# Editing a minibinder against a CRP-like protein from Hoyosella

A phenylalanine sits in a loop of the target, a CRP-like cAMP-binding protein from Hoyosella, and offers its ring to an 82-residue helical minibinder. Around it lies a mix of charged and nonpolar side chains.

Target sequence: MPLRPDDVDALAARIQARSYDFAERIFTGGEASAGVWIVKSGRVELTVGSGKRRVVVQILRGGDVDGDVQHFLGHPMPYSAHALGDATLLFLGVRDFEDLLSRHPTVARRWLQTVAQRVATSQDRIIGLLGCGMVEQVARMLIDEAVDGVVELPQKTLAAMLGVQRQSLNRVLKKFERAGFVRVRYSAVDILNMHGLAAAVTA

Starting binder: GKGDRDRLADVLERMRDSGGRAEIRDYIAALQDEDVEEARAVIARIPDPEAREIFERVLERFRRADPDGRNIIVDFIRSELN

Backbone model:
Amino acid sequence: MPLRPDDVDALAARIQARSYDFAERIFTGGEASAGVWIVKSGRVELTVGSGKRRVVVQILRGGDVDGDVQHFLGHPMPYSAHALGDATLLFLGVRDFEDLLSRHPTVARRWLQTVAQRVATSQDRIIGLLGCGMVEQVARMLIDEAVDGVVELPQKTLAAMLGVQRQSLNRVLKKFERAGFVRVRYSAVDILNMHGLAAAVTA
Amino acid sequence: GKGDRDRLADVLERMRDSGGRAEIRDYIAALQDEDVEEARAVIARIPDPEAREIFERVLERFRRADPDGRNIIVDFIRSELN
């Protein structure tokens, strides 16, 4: 569903760009959604819990959207968001978002498609987690998170994203390293053989 | 330019290669104890002025950060040490 020029102008007129520095908070779990966030550049960490019980739910990156579902449902944000480095997000406040949707049906339909796609992506991740062994889950995560062949995230964060202990993740990473598929570094995993990792995903 | 996270990564790599691991460990410990005076004392011992500058910027960011932001900063530095 292509956007009309009026729809593009209406969206652009309401969006506010917001810059965030390394470790800066973007929104707080438990609070009502202030509006819709769209990641333009950088990475955003979504977390629940605190202290030793802190769990990383997801890492958002360019093109990812948040806050809209909680607004539609009238639910508080289920997690907090922080910038992992320099990040630029586009923000659309609740009032402007509702006005945009009511006045521009083409935008509303496109937004529905965006939500539907996020549901489909989440279903695929659940199927992968439930239908695959740990080796396949780690391989899939490395492929999904890599930028230019590098996954720049600490092992603690990677283990949390999979819901596993760090030792379990490390065993699989060492297996891949021995096979020549990856090289483990400080806060990073280099992908040396993408085809080998991809084969682990399909096995 | 480079943001503070990337500048910090570059500095930490240089310090690891030049015998600065003790200063990095002491800085992490000071941050974890939320001991600003000790963190500043560690910074003062670092001979590289660029490293001192970025550690000061990161300390100020840590002071302003909420608990999750503080965890992000500490976890990043610790993982770069190893």

Every structure and outcome here is computed, with effects judged by comparing predicted interfaces, and nothing is measured. Each round edits the parent, meaning the best binder so far. Edited residues always belong to the binder.

## Round 1: R5F/L81H/N82W

R5, in helix 1, rests against the target's F22 and G85 and hydrogen-bonds to its L84 backbone. L81, in helix 5, has no regular partner, while the terminal N82 touches target Y186.

The trio is predicted to be damaging, so the parent stays. F5 keeps the F22 and G85 contacts without the hydrogen bond, H81 finds nothing, and W82 lies against target Q155, N170 and V184. Binder D68 also loses its salt bridge to target R54. No single edit can be blamed.

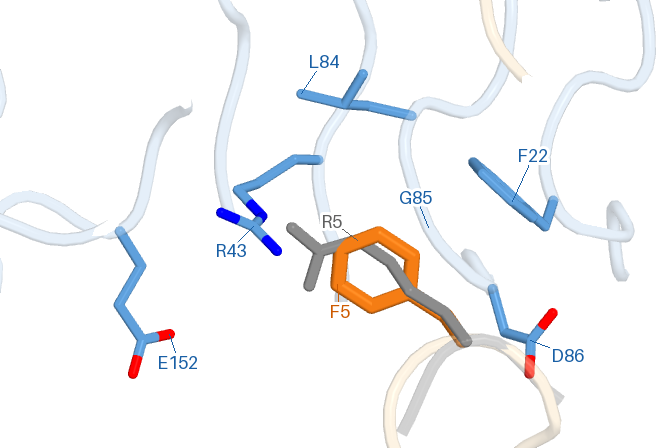
R5F beside target F22, R43, L84 and G85, with the old side chain gray, the new one orange and target residues blue. In every panel, a dashed line is a polar contact in that particular model; the text counts only contacts that most of the models share.

## Round 2: R5W/R21L

R5, the neighbor of target F22, L84 and G85, becomes tryptophan. Binder R21, in helix 2, has no lasting target contact and becomes leucine.

Binding is predicted to diminish, and both edits are dropped. W5 covers the same patch and L21 stays clear, but binder I72 and F76 come away from F22. The bulky indole may disturb how they sit around that ring.

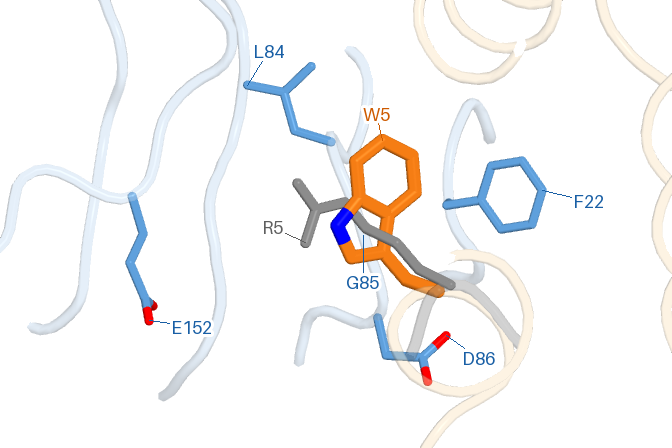
R5W with target F22, L84 and G85.

## Round 3: R78D

This edit reverses a charge in helix 5, where R78 makes no consistent contact with the target.

It is predicted to boost binding greatly, and the design becomes the parent. D78 forms a salt bridge with target R166, while binder S79 meets target P154 and binder E80 hydrogen-bonds to target S187. With K156 also nearby, this part of the target is positive, so an acid probably anchors the helix where arginine was unwelcome.

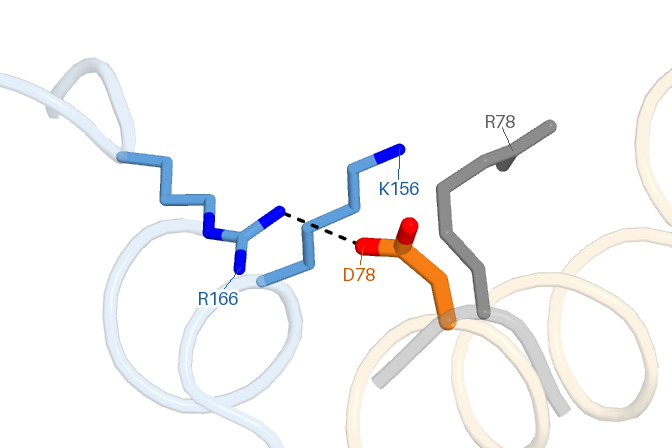
R78D with target K156 and R166.

## Round 4: R5F/N71D

R5 touches the target's F22, G85 and L84 backbone, close to the like charge of its R43. N71, in helix 5, only grazes target R54.

The pair is predicted to be severely damaging and is set aside. F5 holds F22 and G85, and D71 hydrogen-bonds to the target's G51 backbone. However, binder D68 loses target T47 and R54, which now pairs with binder D75, and binder I72 leaves target L84. Acids at 68, 71 and 75 may crowd one face of the helix.

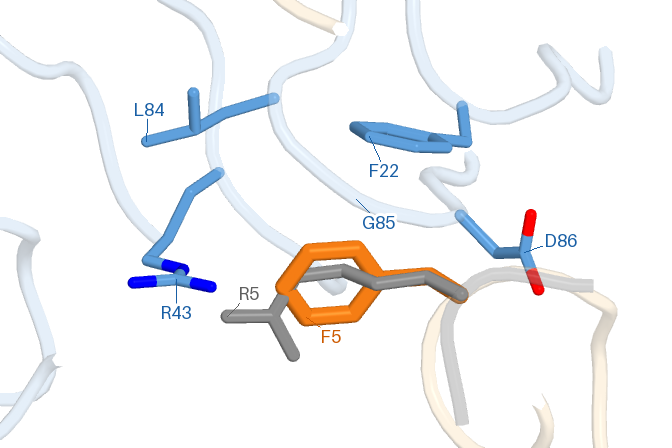
R5F with target F22, R43, L84 and G85.

## Round 5: G3S/R5F/D68A

G3, in the opening loop, brushes target D86, and R5 lies by target F22, G85 and R43. D68, in helix 5, hydrogen-bonds to target T47, forms a salt bridge with R54 and leans on H82.

Together these edits are predicted to be advantageous, and all carry forward. S3 hydrogen-bonds to D86, and F5 keeps F22 and G85 without putting a positive charge near R43. A68 makes only light contact, and binder D75 switches its salt bridge from target K156 to R54. Since R5F also appears in two rejected designs, its contribution may depend on the accompanying edits.

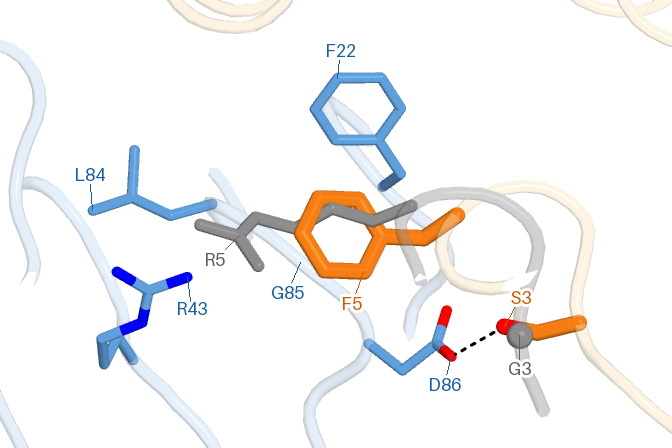
R5F and G3S with target F22, R43, G85 and D86.

## Round 6: I72M

I72, in helix 5, nestles among the target's F22, A23, E45, H82 and L84.

Methionine here is predicted to diminish binding sharply, so isoleucine stays. M72 retains F22, A23 and H82 but misses E45 and L84, and binder R61 slips off F22. A branched side chain probably fills this spot better than a slender, flexible one.

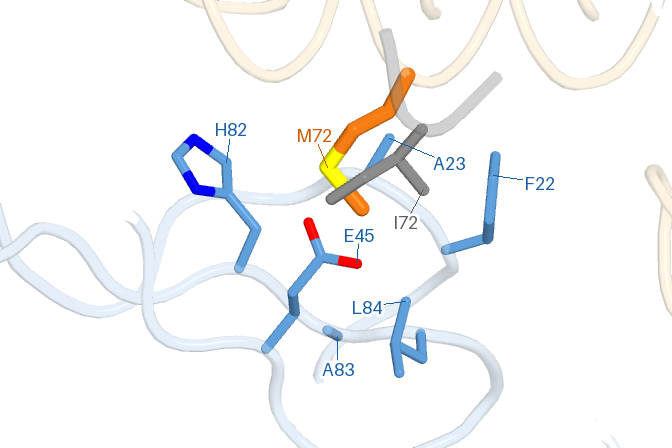
I72M with target F22, A23, E45, H82 and L84.

## Round 7: R61V/P67L/L81I

R61, in helix 4, forms a salt bridge with target D21 and engages F22 through both side-chain contact and a hydrogen bond to its backbone. In helix 5, P67 skims target S50 and L81 skims target Y186.

The set is predicted to be highly damaging and is discarded. V61 hardly reaches F22, L67 settles against S50, and I81 remains marginal. Losing arginine's reach and charge is a plausible cause, though replacing the proline could also matter.

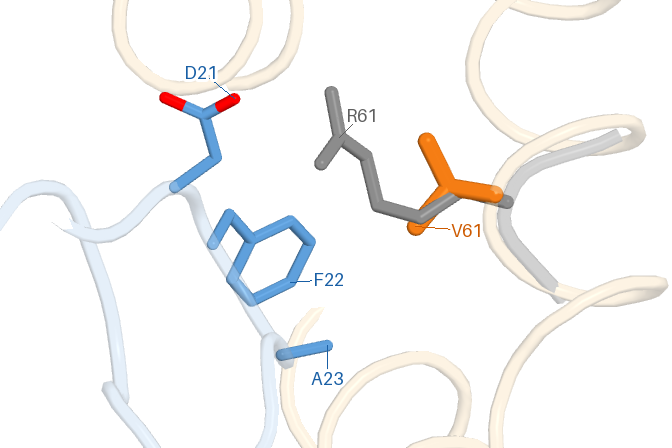
R61V with target D21, F22 and A23.

## Round 8: R16E/D66E

R16, in helix 1, lies against target Y186. D66, in the loop before helix 5, forms a salt bridge with target R25 and a hydrogen bond with target H82.

Binding is predicted to diminish steeply, and the parent stands. The binder can no longer be placed reliably, so there are no new contacts to interpret. Either the charge reversal at 16 or the longer acid at 66 could be responsible.

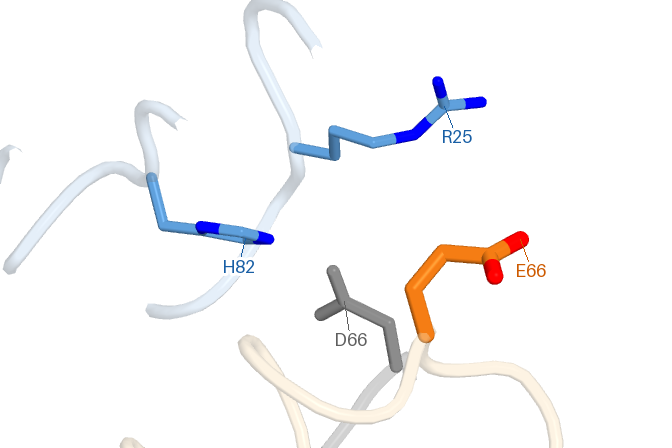
D66E with target R25 and H82.

## Round 9: F5R/A9L

Both edits fall in helix 1, where F5 touches target F22 and G85, and A9 has no regular partner.

This combination is predicted to be damaging and is not kept. R5 regains its hydrogen bond to the target's L84 backbone and pairs with target E152, while L9 reaches target Y186. But R5 is again near target R43, and binder S3 lets go of target D86, costs that may outweigh the gains.

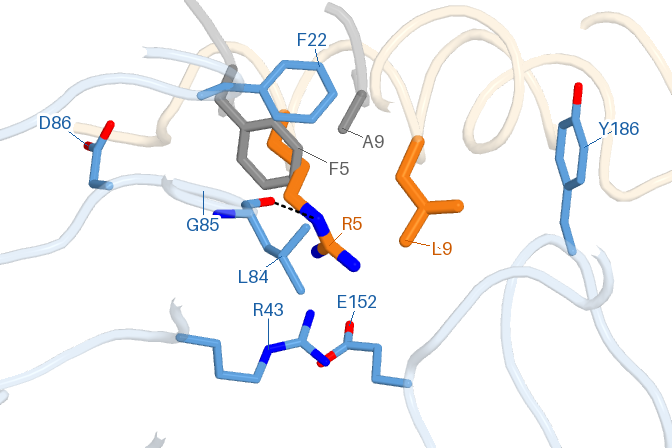
F5R and A9L with target F22, R43, L84, E152 and Y186.

## Round 10: F5W/R16A/I73V

F5 sits against target F22 and G85, R16 against target Y186, and I73, in helix 5, against target F22 and A23.

A large drop in binding is predicted, leaving the parent in place. W5 and V73 each keep only F22, A16 loses Y186, and binder S3 no longer bonds to target D86. Contact thins at every edited position, so the cost may be shared.

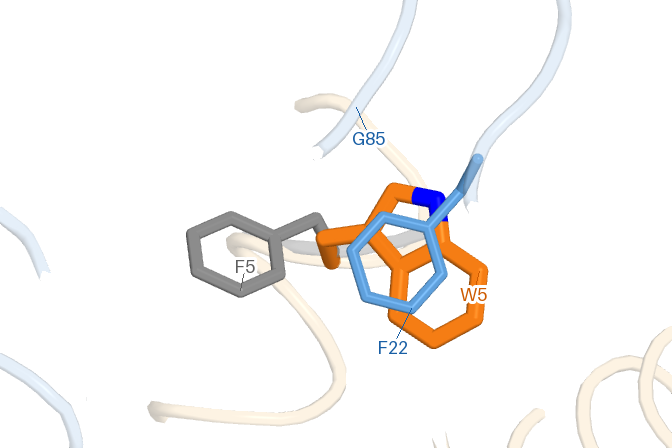
F5W with target F22 and G85, the old binder overlaid on the new pose.

## Round 11: I73L/D75N

I73 contacts target F22 and A23. Further along helix 5, D75 forms a salt bridge with target R54 and rests against target K156.

These conservative-looking edits are predicted to be very damaging, and neither is retained. L73 keeps its partners, but N75 scarcely meets R54 or K156, and binder R61 loses contact with F22. Removing a charge between basic residues is the likelier cause, although leucine's different shape may contribute.

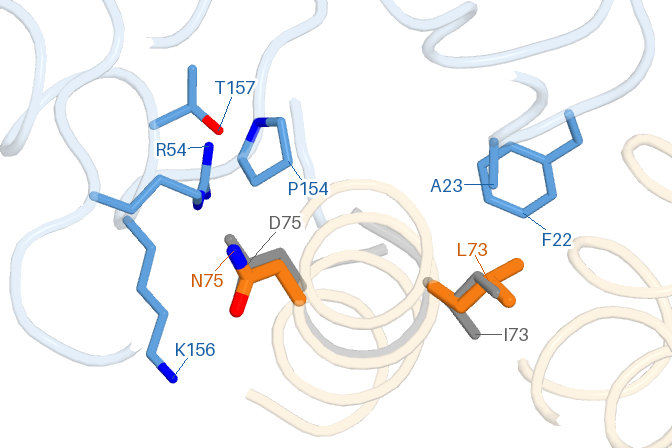
I73L and D75N with target F22, A23, R54 and K156.

## Round 12: D4L/N71L

D4, in helix 1, has no lasting target contact. N71 now hydrogen-bonds to the target's G51 backbone and lies along its R54.

The leucines are predicted to diminish binding substantially and are rejected. L4 finds no partner, and L71 loses the hydrogen bond and only grazes R54. Binder D75 swaps its salt bridge from R54 to target K156. The loop around G51 seems to favor a polar neighbor.

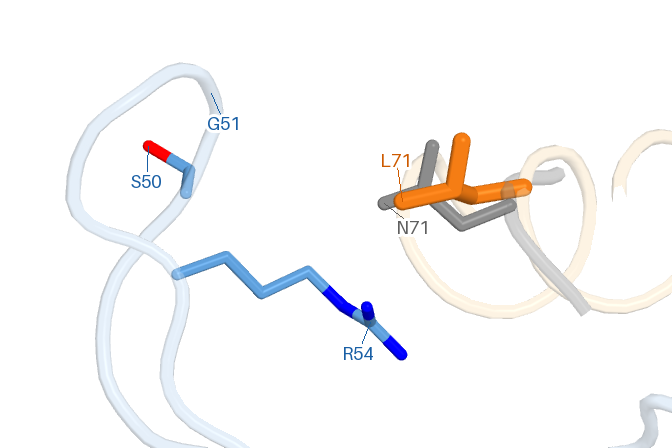
N71L with target S50, G51 and R54.

## Round 13: A68E

A68 lightly touches the target's T47, G49, S50 and H82.

Glutamate is predicted to be tolerated, with essentially no change, so the parent keeps alanine. E68 contacts T47 and H82 and forms a salt bridge with target R54, but approaches the like charge of target E45. Binder D75 gives up R54 for target K156. The gains and costs probably cancel.

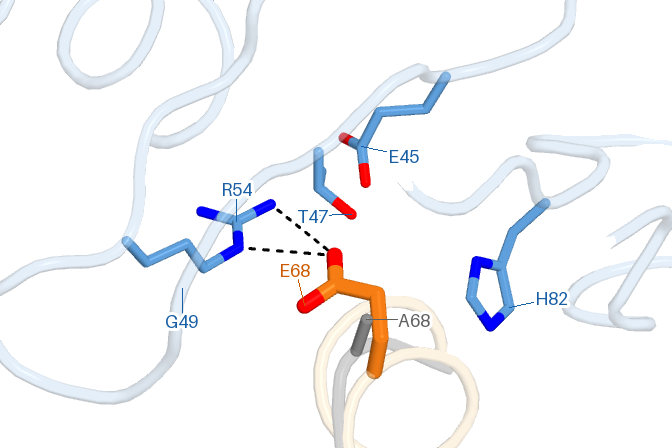
A68E with target E45, T47, R54 and H82.

## Round 14: R63Q/N71D

R63, in helix 4, makes no consistent target contact. N71 bonds to the target's G51 backbone and touches its R54.

The pair is predicted to boost binding and forms the new parent. Q63 stays clear and D71 keeps asparagine's partners, so contacts alone do not explain the gain. Negative charge near R54 may help now that position 68 is alanine, unlike in round 4, but R63Q could also contribute.

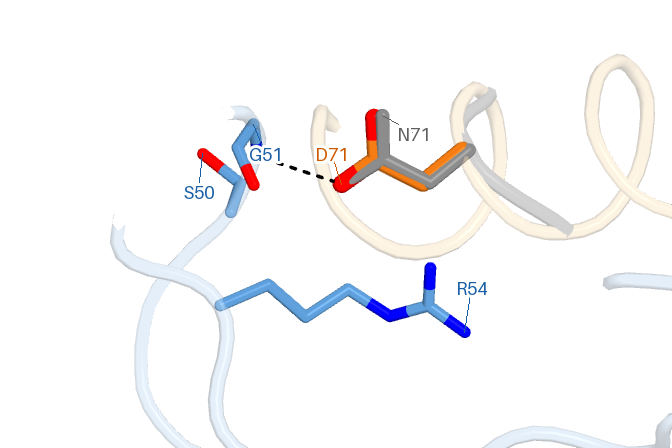
N71D with target S50, G51 and R54.

## Round 15: L81W

L81, near the binder's end, makes only glancing contact with target Y186.

Tryptophan is predicted to be damaging, and leucine remains. W81 reaches target Q155, N170, K174 and V184, but binder R21 loses its hydrogen bond to Y186, and binder S79 and E80 lose theirs to target S187. Accommodating the large ring apparently pulls these polar contacts apart.

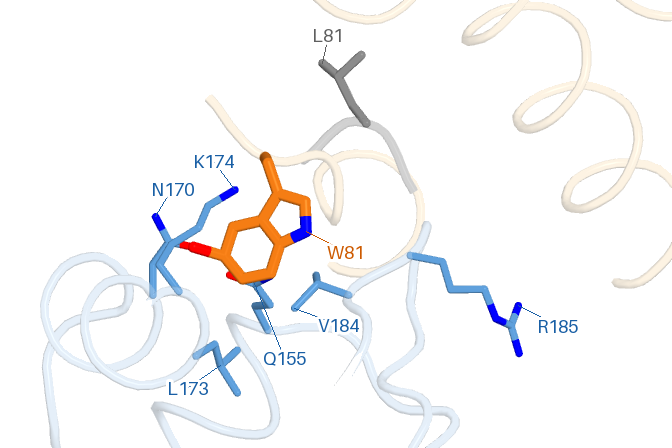
L81W with target Q155, N170, K174 and V184, the old binder overlaid on the new pose.

## What this target wants

The best design comes from round 14 and carries G3S/R5F/R63Q/D68A/N71D/R78D. Its interface is confidently modelled, and it is predicted to bind far better than the starting binder.

Final binder: GKSDFDRLADVLERMRDSGGRAEIRDYIAALQDEDVEEARAVIARIPDPEAREIFERVLERFQRADPAGRDIIVDFIDSELN

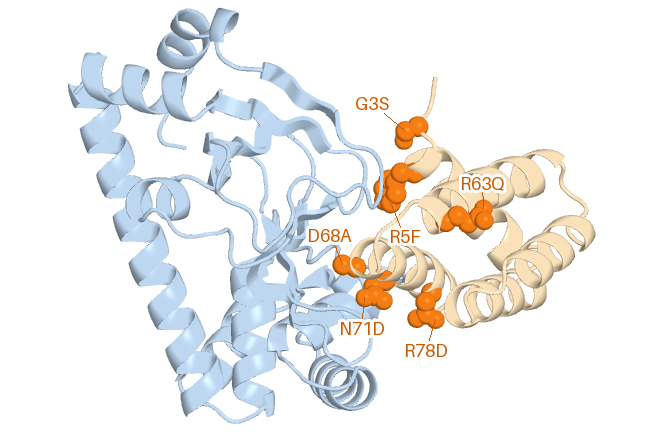
The final complex, with the target pale blue, the binder pale orange and side chains that differ from the start shown as orange spheres.

The predictions favor a nonpolar cluster around target F22, built from binder F5, I72, I73 and F76, with isoleucine preferred to methionine at 72. Polar contacts frame it: binder R61 with target D21, D66 with target R25 and H82, and S3 with target D86.

They also favor acids along helix 5 facing the target's basic residues, with D71 and D75 near R54, and D78 pairing with K156 and R166. D78 is the clearest single gain, whereas support for S3, F5, D71 and D75 comes from combined edits. Position 68 can stay small, and binder S79 and E80 are best left free to hydrogen-bond with target S187.

Designs fare worse in the predictions when they place tryptophan at 5, 81 or 82, shorten R61, lengthen D66, neutralize D75 or make 71 nonpolar, though most of these edits are never tested alone. Extra contacts offer little when they displace the ones already holding the interface.